# Nanobody swaps against a complex I assembly factor

The target is NADH dehydrogenase [ubiquinone] 1 alpha subcomplex assembly factor 3, from Hyphomicrobiales.

Target sequence: MAERPSTPFLPRQVPVGGYSERFFHFAGMSHDGSLLALPSGMSAWPVESFSALTTSDLAPVIAEARAFDLLILGTGRDPAHLPERMKVALRNAGIRFELMPTPAAASTYNILLGEGRPVAAALIAF

Starting nanobody, numbered sequentially rather than by an antibody scheme: QVQLVESGGGLVQVGGSLRLSCVVSGSDLSIFMIGWYRQAPGKRREMVADIFLSGYTFYAGSVKGRFTISRDNAKKTSYLQMNNVKPEDTGVYYCRLIILRLYWGQGTQVTVSS

Computed backbone of the complex, before any changes:
Amino acid sequence: MAERPSTPFLPRQVPVGGYSERFFHFAGMSHDGSLLALPSGMSAWPVESFSALTTSDLAPVIAEARAFDLLILGTGRDPAHLPERMKVALRNAGIRFELMPTPAAASTYNILLGEGRPVAAALIAF
Amino acid sequence: QVQLVESGGGLVQVGGSLRLSCVVSGSDLSIFMIGWYRQAPGKRREMVADIFLSGYTFYAGSVKGRFTISRDNAKKTSYLQMNNVKPEDTGVYYCRLIILRLYWGQGTQVTVSS
Repeated sequence: MAERPSTPFLPRQVPVGGYSERFFHFAGMSHDGSLLALPSGMSAWPVESFSALTTSDLAPVIAEARAFDLLILGTGRDPAHLPERMKVALRNAGIRFELMPTPAAASTYNILLGEGRPVAAALIAF
Repeated sequence: QVQLVESGGGLVQVGGSLRLSCVVSGSDLSIFMIGWYRQAPGKRREMVADIFLSGYTFYAGSVKGRFTISRDNAKKTSYLQMNNVKPEDTGVYYCRLIILRLYWGQGTQVTVSS
């Protein structure tokens, strides 16, 4: 059974300052691997690739559904489609989402965050 | 090389209408978000409207109900339909887009007269 990592890197959202290779750079840190930027903070997302994503991997996002209006889902290097079962899980939680490659998703998240919009991001590293 | 060109600006009477265009060239990649921004002299650039590849739109409160953003993905073009314009809509209008990273256009001037 999956344990739940609990400690965010930061207790609040910050802009993603850069992305190179598999690393996300933010707030003077570098993180290797996929990243969650939720209203509760910045944390590791233990998802290796978009093709390995499961509905249970969305649980941390769904848990905070009432705290944001839009999820930006970064699909890695290439655009991708979300399986219908996962779209249904997000819609049942009342979550509107937008899919795009991870570099575009990070840029979009930064823009929306800077405009003061309640946003979440879930970014697959590649 | 990605290029964007705003057009359709000019003089319009208060209460009138104007349609701006933003044309993107130089890339075959999908445009994931297009935004319109404006800047009046001596003021900060402000968001006007956004549209995502999905068709989802968002508007600044000051233009909601008066402006409509749209996009034609085949032509890689966004339109901003400005209706019932007010003097406070005066400024240089810019489009911004996300393909892999952020791009700005050169802007187009809109002036609203009494």

Every structure and outcome here is a computational prediction, with nothing measured in an assay.

## 1. R96->K

The binder's R96, in CDR3, rests against the target's helical I111. Were it to carry R96->K, how would it fare against the reference, here the starting design?

Likely worse. The mutant cannot be placed reliably on the target. Lysine keeps the positive charge, so arginine's longer reach or flat guanidinium group may matter.

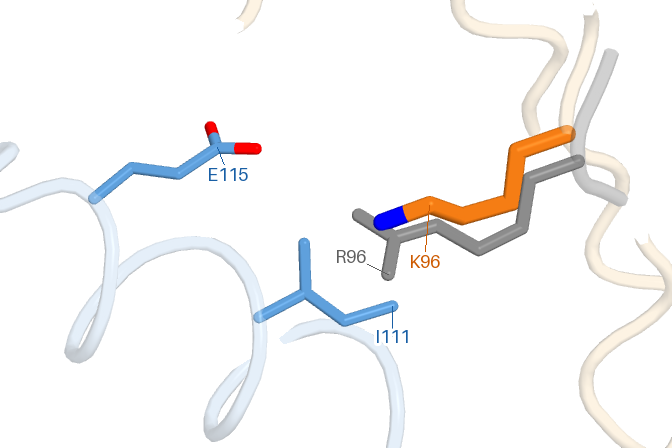
R96->K near target I111 and E115, with the old side chain gray, the new one orange and target residues blue. Dashes in these pictures mark polar contacts in a single prediction; the text counts only contacts that most of the models share.

## 2. F32->D

In CDR1, the binder's F32 lies against target M100 and P101. Does F32->D damage predicted binding?

It does, severely. No dependable pose emerges. A short, charged side chain is probably a poor substitute for a ring on this nonpolar patch.

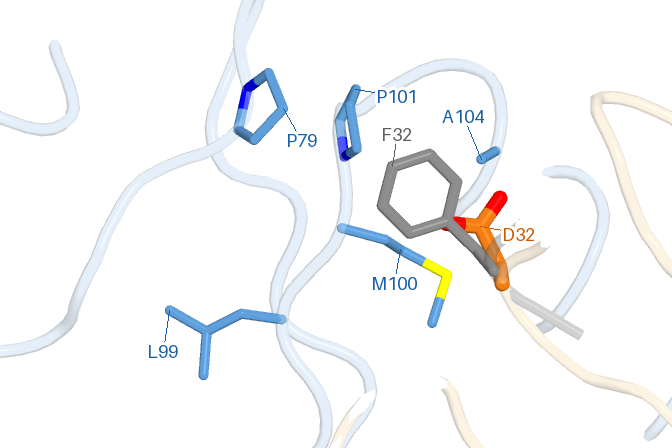
F32->D beside target M100, P101 and A104.

## 3. R96->H

The binder's R96 contacts target I111. What impact does R96->H have on binding strength?

Predicted strength drops sharply, and the pose becomes uncertain. Histidine is shorter and mostly neutral, so it may lack both the reach and the charge of arginine.

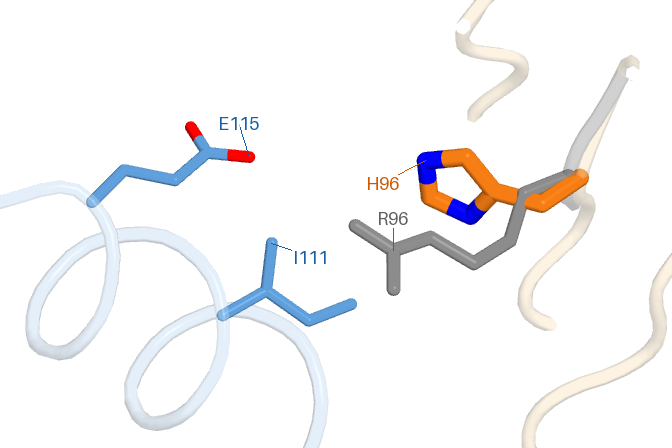
R96->H laid onto the reference pose, with target I111 and E115.

## 4. F32->I

The ring of binder F32 meets target M100 and P101. Does F32->I raise predicted binding?

It doesn't; it lowers it, and leaves the binder's placement in doubt. Isoleucine is also hydrophobic, which suggests that this site wants a broad, flat ring as well.

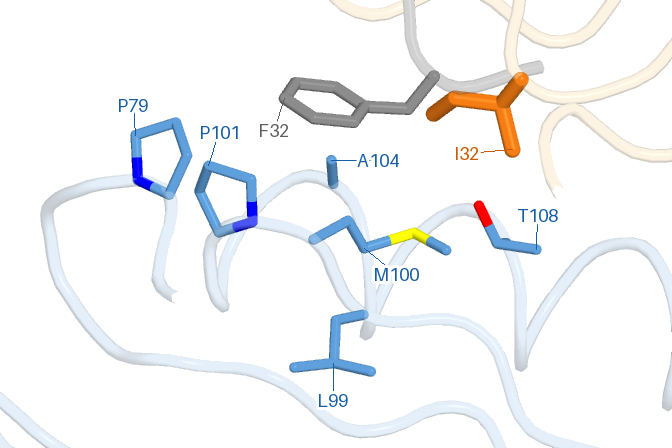
F32->I beside target M100, P101 and T108.

## 5. L100->G

The binder's L100, in CDR3, only grazes target P103, A104 and S107. How would a mutant carrying L100->G compare with the reference?

Likely far better, and it becomes the reference. The pose shifts, and G100 forms a backbone hydrogen bond to target S107. In CDR2, binder S54 and T57 gain backbone hydrogen bonds to target E98 and R96 respectively, while binder Y56 meets target F97.

Binder F32 leaves target P101, and binder M47 and D50 move away from target E115, easing a like-charge pairing for D50. Removing the leucine plausibly gives the loop the room or flexibility to let the whole binder settle differently.

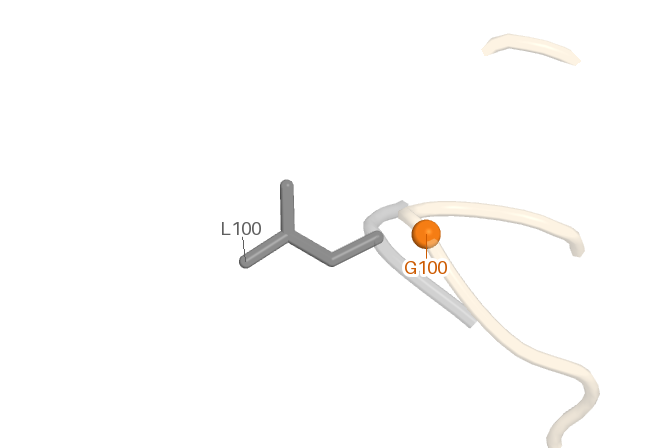
L100->G with the old binder laid onto the new pose and no target residue near enough to draw.

## 6. F52->L

In the shifted pose, the binder's CDR2 residue F52 sits against target L70 and L112. Does F52->L harm predicted binding?

It doesn't; binding improves, and the swap joins L100->G in the reference. L52 now lies against target E98. Binder L53 gains a backbone hydrogen bond to E98, binder S54 bonds to the backbone of target F97, and binder M33 reaches target L112. The smaller, still nonpolar side chain may let CDR2 draw closer to the target's strand.

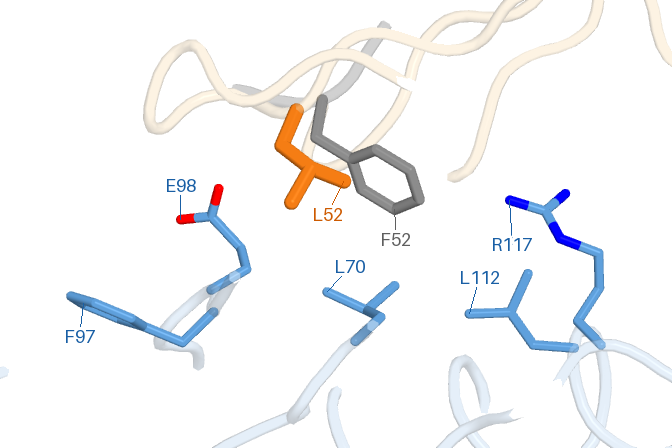
F52->L among target L70, F97, E98 and L112.

## 7. F32->L + I98->E

Binder F32 touches target M100, while binder I98, in CDR3, leans on helical T108 and I111. How does F32->L + I98->E affect binding strength?

It is predicted to fall steeply, with no trustworthy pose. Losing the ring and putting a charge against a largely nonpolar helix face could each hurt, but this mutant cannot separate them.

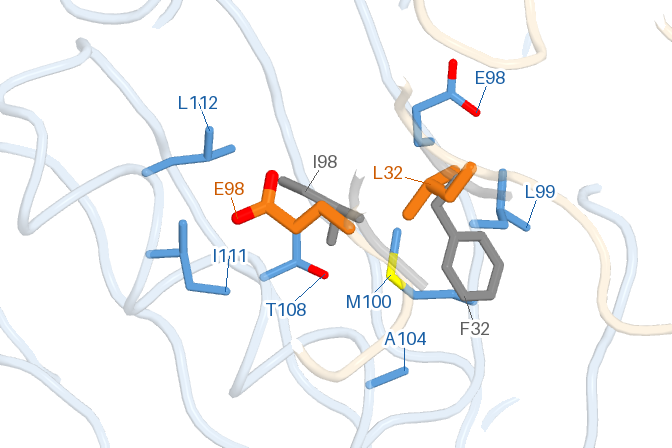
F32->L + I98->E with target M100, T108 and I111.

## 8. R96->K

In the current reference, binder R96 forms a salt bridge with target E115 and lies near the like-charged target R117. Does R96->K raise predicted binding in this setting?

No, it lowers it. K96 keeps both the salt bridge and the proximity to R117, so the contacts do not explain the loss. Arginine's shape may again count for something beyond charge.

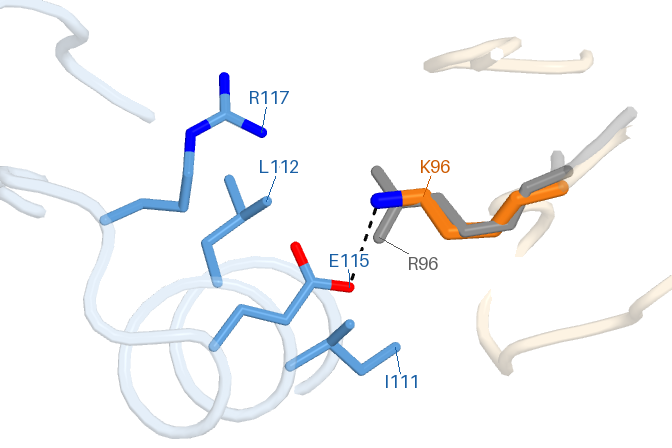
R96->K near target E115 and R117.

## 9. I98->K

Binder I98 nestles against target T108 and I111. Were the binder to carry I98->K, how would it fare?

Likely far worse than the reference, with no convincing placement on the target. Both charges tried here occur in much poorer mutants, suggesting that this helix face wants a nonpolar partner, though only lysine is tested alone.

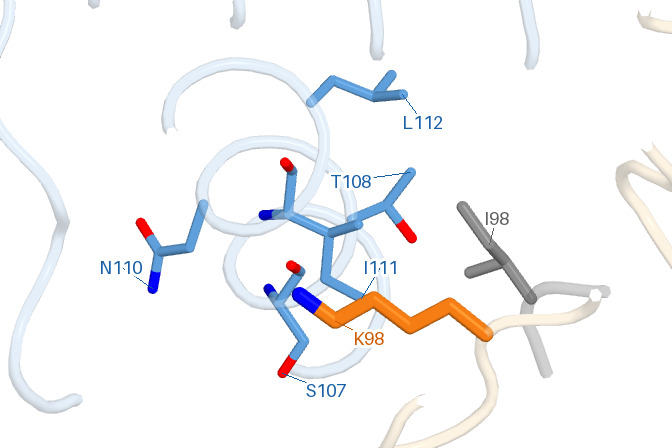
I98->K laid onto the reference pose, with target T108, I111 and L112.

## 10. F58->L

The binder's F58, in CDR2, spans target D69, L70 and R96. Is F58->L expected to damage binding?

Yes, it suffers badly. L58 keeps the contact with target R96 but loses D69 and L70. Leucine seems too small to bridge these neighboring stretches of the target.

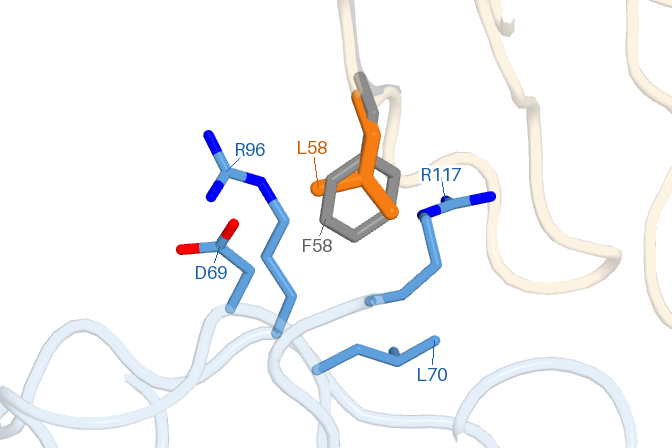
F58->L with target D69, L70 and R96.

## 11. L53->D

Binder L53, in CDR2, hydrogen-bonds through its backbone to target E98. What does L53->D do to binding strength?

Predicted strength decreases greatly. The backbone bond survives, but D53 puts a negative charge beside E98, and binder T57 loses its backbone bond to target R96. Repulsion probably loosens the fit of CDR2 along the strand.

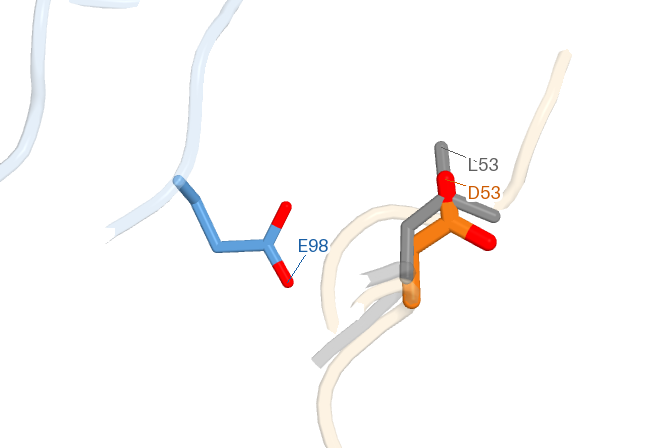
L53->D next to target E98.

## 12. L102->F

The binder's L102, in CDR3, touches target I111. Does L102->F raise predicted binding?

It doesn't; it lowers it substantially. F102 still touches I111, so the contacts offer no clear cause. A rigid, bulky ring may be hard to accommodate here.

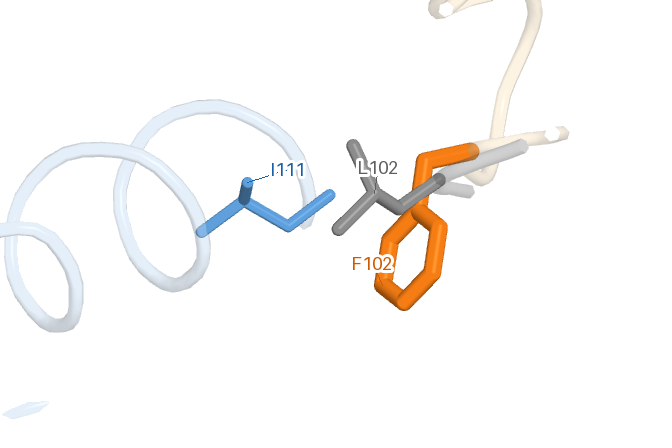
L102->F against target I111.

## 13. G100->S

In the current reference, binder G100 only brushes target A104 and S107. How would G100->S fare by comparison?

Likely far worse. The pose shifts, leaving S100 in faint contact with target I111. Binder M33 trades target L112 for M100 and T108, and binder M47 returns to target E115. Binder F32 loses target M100, and binder D50 loses its salt bridge with target R117. Since leucine and serine both trail glycine, the favored pose may need glycine's flexibility or lack of a side chain.

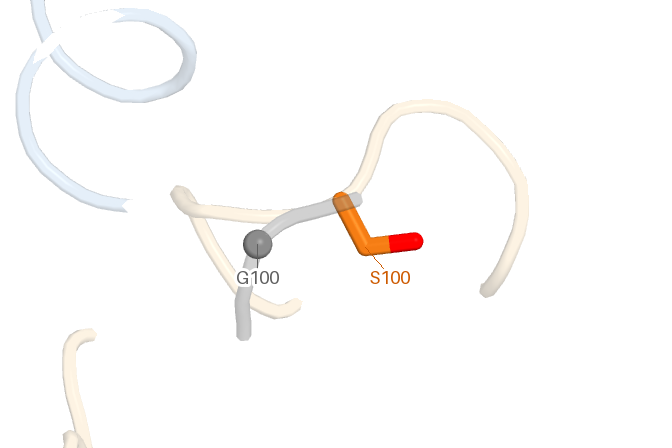
G100->S with the old binder laid onto the new pose and no target residue near enough to draw.

## 14. F32->A

Binder F32 rests on target M100. Does F32->A damage predicted binding?

It does, heavily. A32 makes no lasting contact with the target. A methyl group is presumably too short to cover the methionine as the ring does.

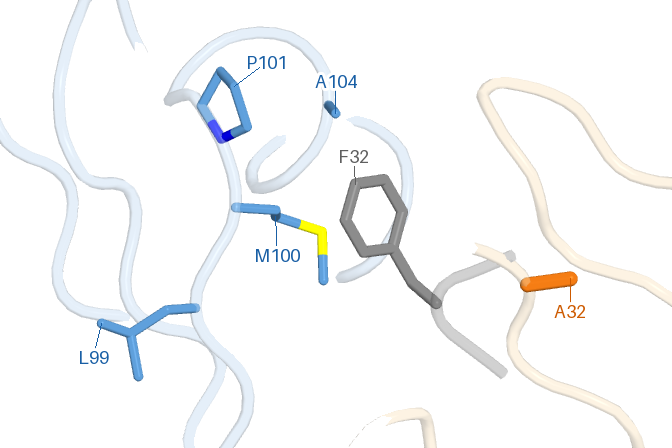
F32->A near target M100 and P101.

## 15. Y56->E

The binder's Y56, in CDR2, lies along target R96 and F97. What is the impact of Y56->E on binding strength?

It is predicted to decrease. E56 stays against target R96 and forms a salt bridge with it, but loses F97, as does the hydrogen bond from binder S54 to that residue's backbone. The new charge pair apparently does not repay the loss of the ring.

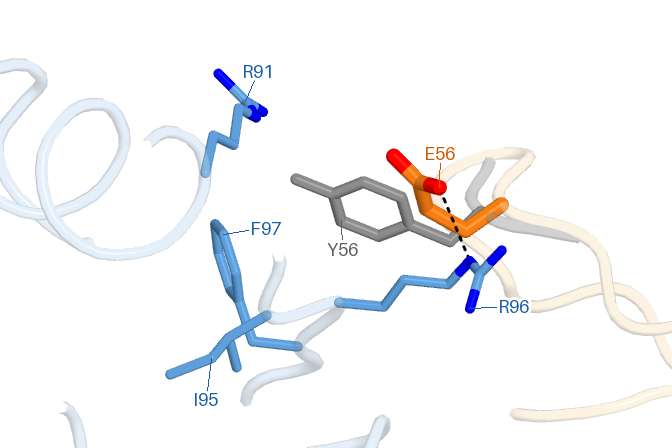
Y56->E with target R96 and F97.

## 16. L52->K

Binder L52 sits against target E98. Does L52->K raise predicted binding?

No, it lowers it drastically, and the pose is unresolved. Although lysine could in principle pair with E98, the earlier phenylalanine here touched target L70 and L112. Those nonpolar surroundings may make a charge costly to bury.

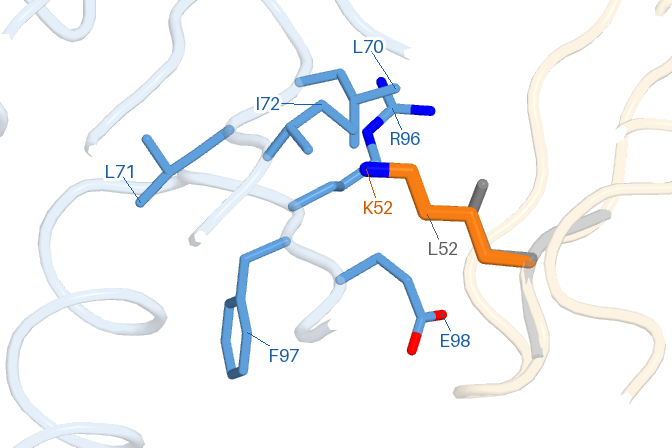
L52->K laid onto the reference pose, with target L70, F97 and E98.

## 17. F32->M + L102->F

Binder F32 contacts target M100, and binder L102 contacts target I111. Were the binder to carry F32->M + L102->F, how would it fare?

Likely far worse than the reference. Both new residues keep those partners, but binder S54 loses its bond to the backbone of target F97, and binder F58 leaves target D69. L102->F alone already brings a large predicted loss, so methionine's share is unknown.

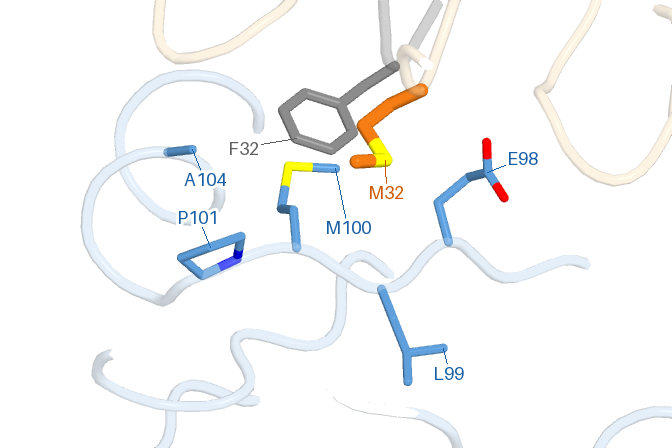
F32->M with target M100, P101 and A104.

## 18. L102->M

Binder L102 leans on target I111. Does L102->M harm predicted binding?

It doesn't; binding is about the same, and the reference keeps leucine. M102 preserves the I111 contact. A flexible chain of roughly leucine's size seems to fit where phenylalanine does not.

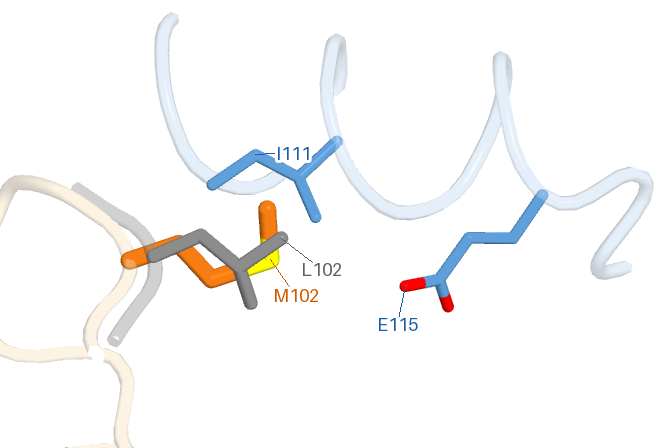
L102->M near target I111 and E115.

## 19. F32->Y + M33->I

In CDR1, binder F32 meets target M100 and binder M33 meets target L112. How does F32->Y + M33->I affect binding strength?

Predicted strength increases, and both swaps enter the reference. Y32 keeps a ring against M100, while I33 only skims target T108 and L112. The contacts do not account for the gain, and neither swap is tested alone, so neither can take the credit.

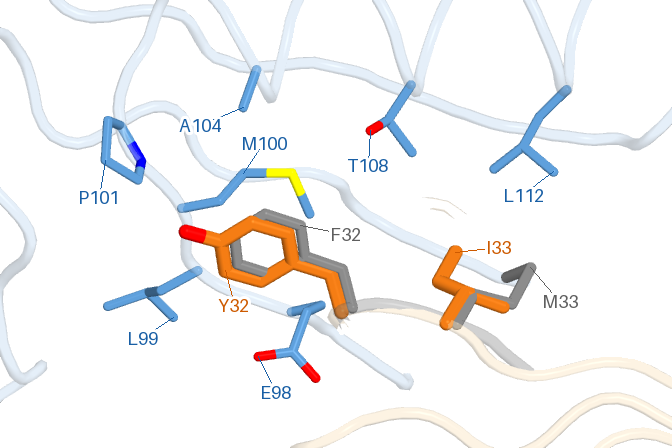
F32->Y + M33->I with target M100, T108 and L112.

## What this target wants from a binder

The best design carries F32->Y + M33->I + F52->L + L100->G. It is predicted to bind far better than the start, with a confidently modelled interface.

Final sequence: QVQLVESGGGLVQVGGSLRLSCVVSGSDLSIYIIGWYRQAPGKRREMVADILLSGYTFYAGSVKGRFTISRDNAKKTSYLQMNNVKPEDTGVYYCRLIIGRLYWGQGTQVTVSS

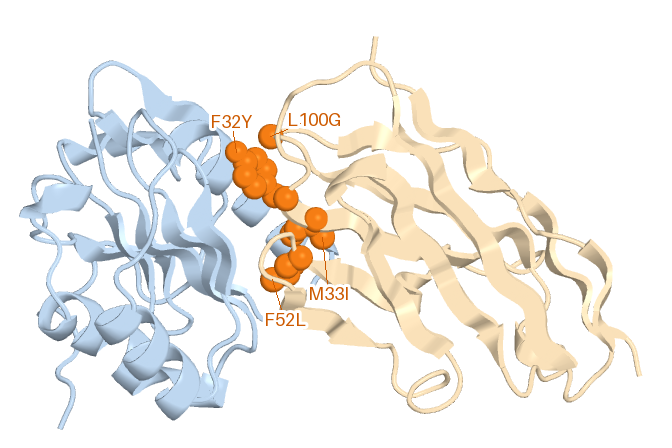
The final complex, with the target pale blue, the binder pale orange and side chains that differ from the start as orange spheres.

Along the target's R96 to M100 stretch, the predictions favor a close-fitting CDR2, with hydrogen bonds from binder L53, S54 and T57. They prefer leucine at binder position 52 and aromatic rings at 56 and 58, which cover target R96 and its neighbors. Binder position 32 does best with a ring against target M100, with tyrosine paired with I33 in the best design.

Along the target's helix, they favor nonpolar I98 against T108 and I111, leucine or methionine at binder position 102, and glycine at binder position 100 near S107. Arginine is preferred at binder position 96, opposite target E115. Binder Y37 also hydrogen-bonds to E115 and binder D50 pairs with target R117, though neither is varied.

The predictions argue against lysine at binder positions 52 and 98, an acid at 53, phenylalanine at 102, leucine or serine at 100, and giving up the rings at 32, 56 or 58, even for a salt bridge.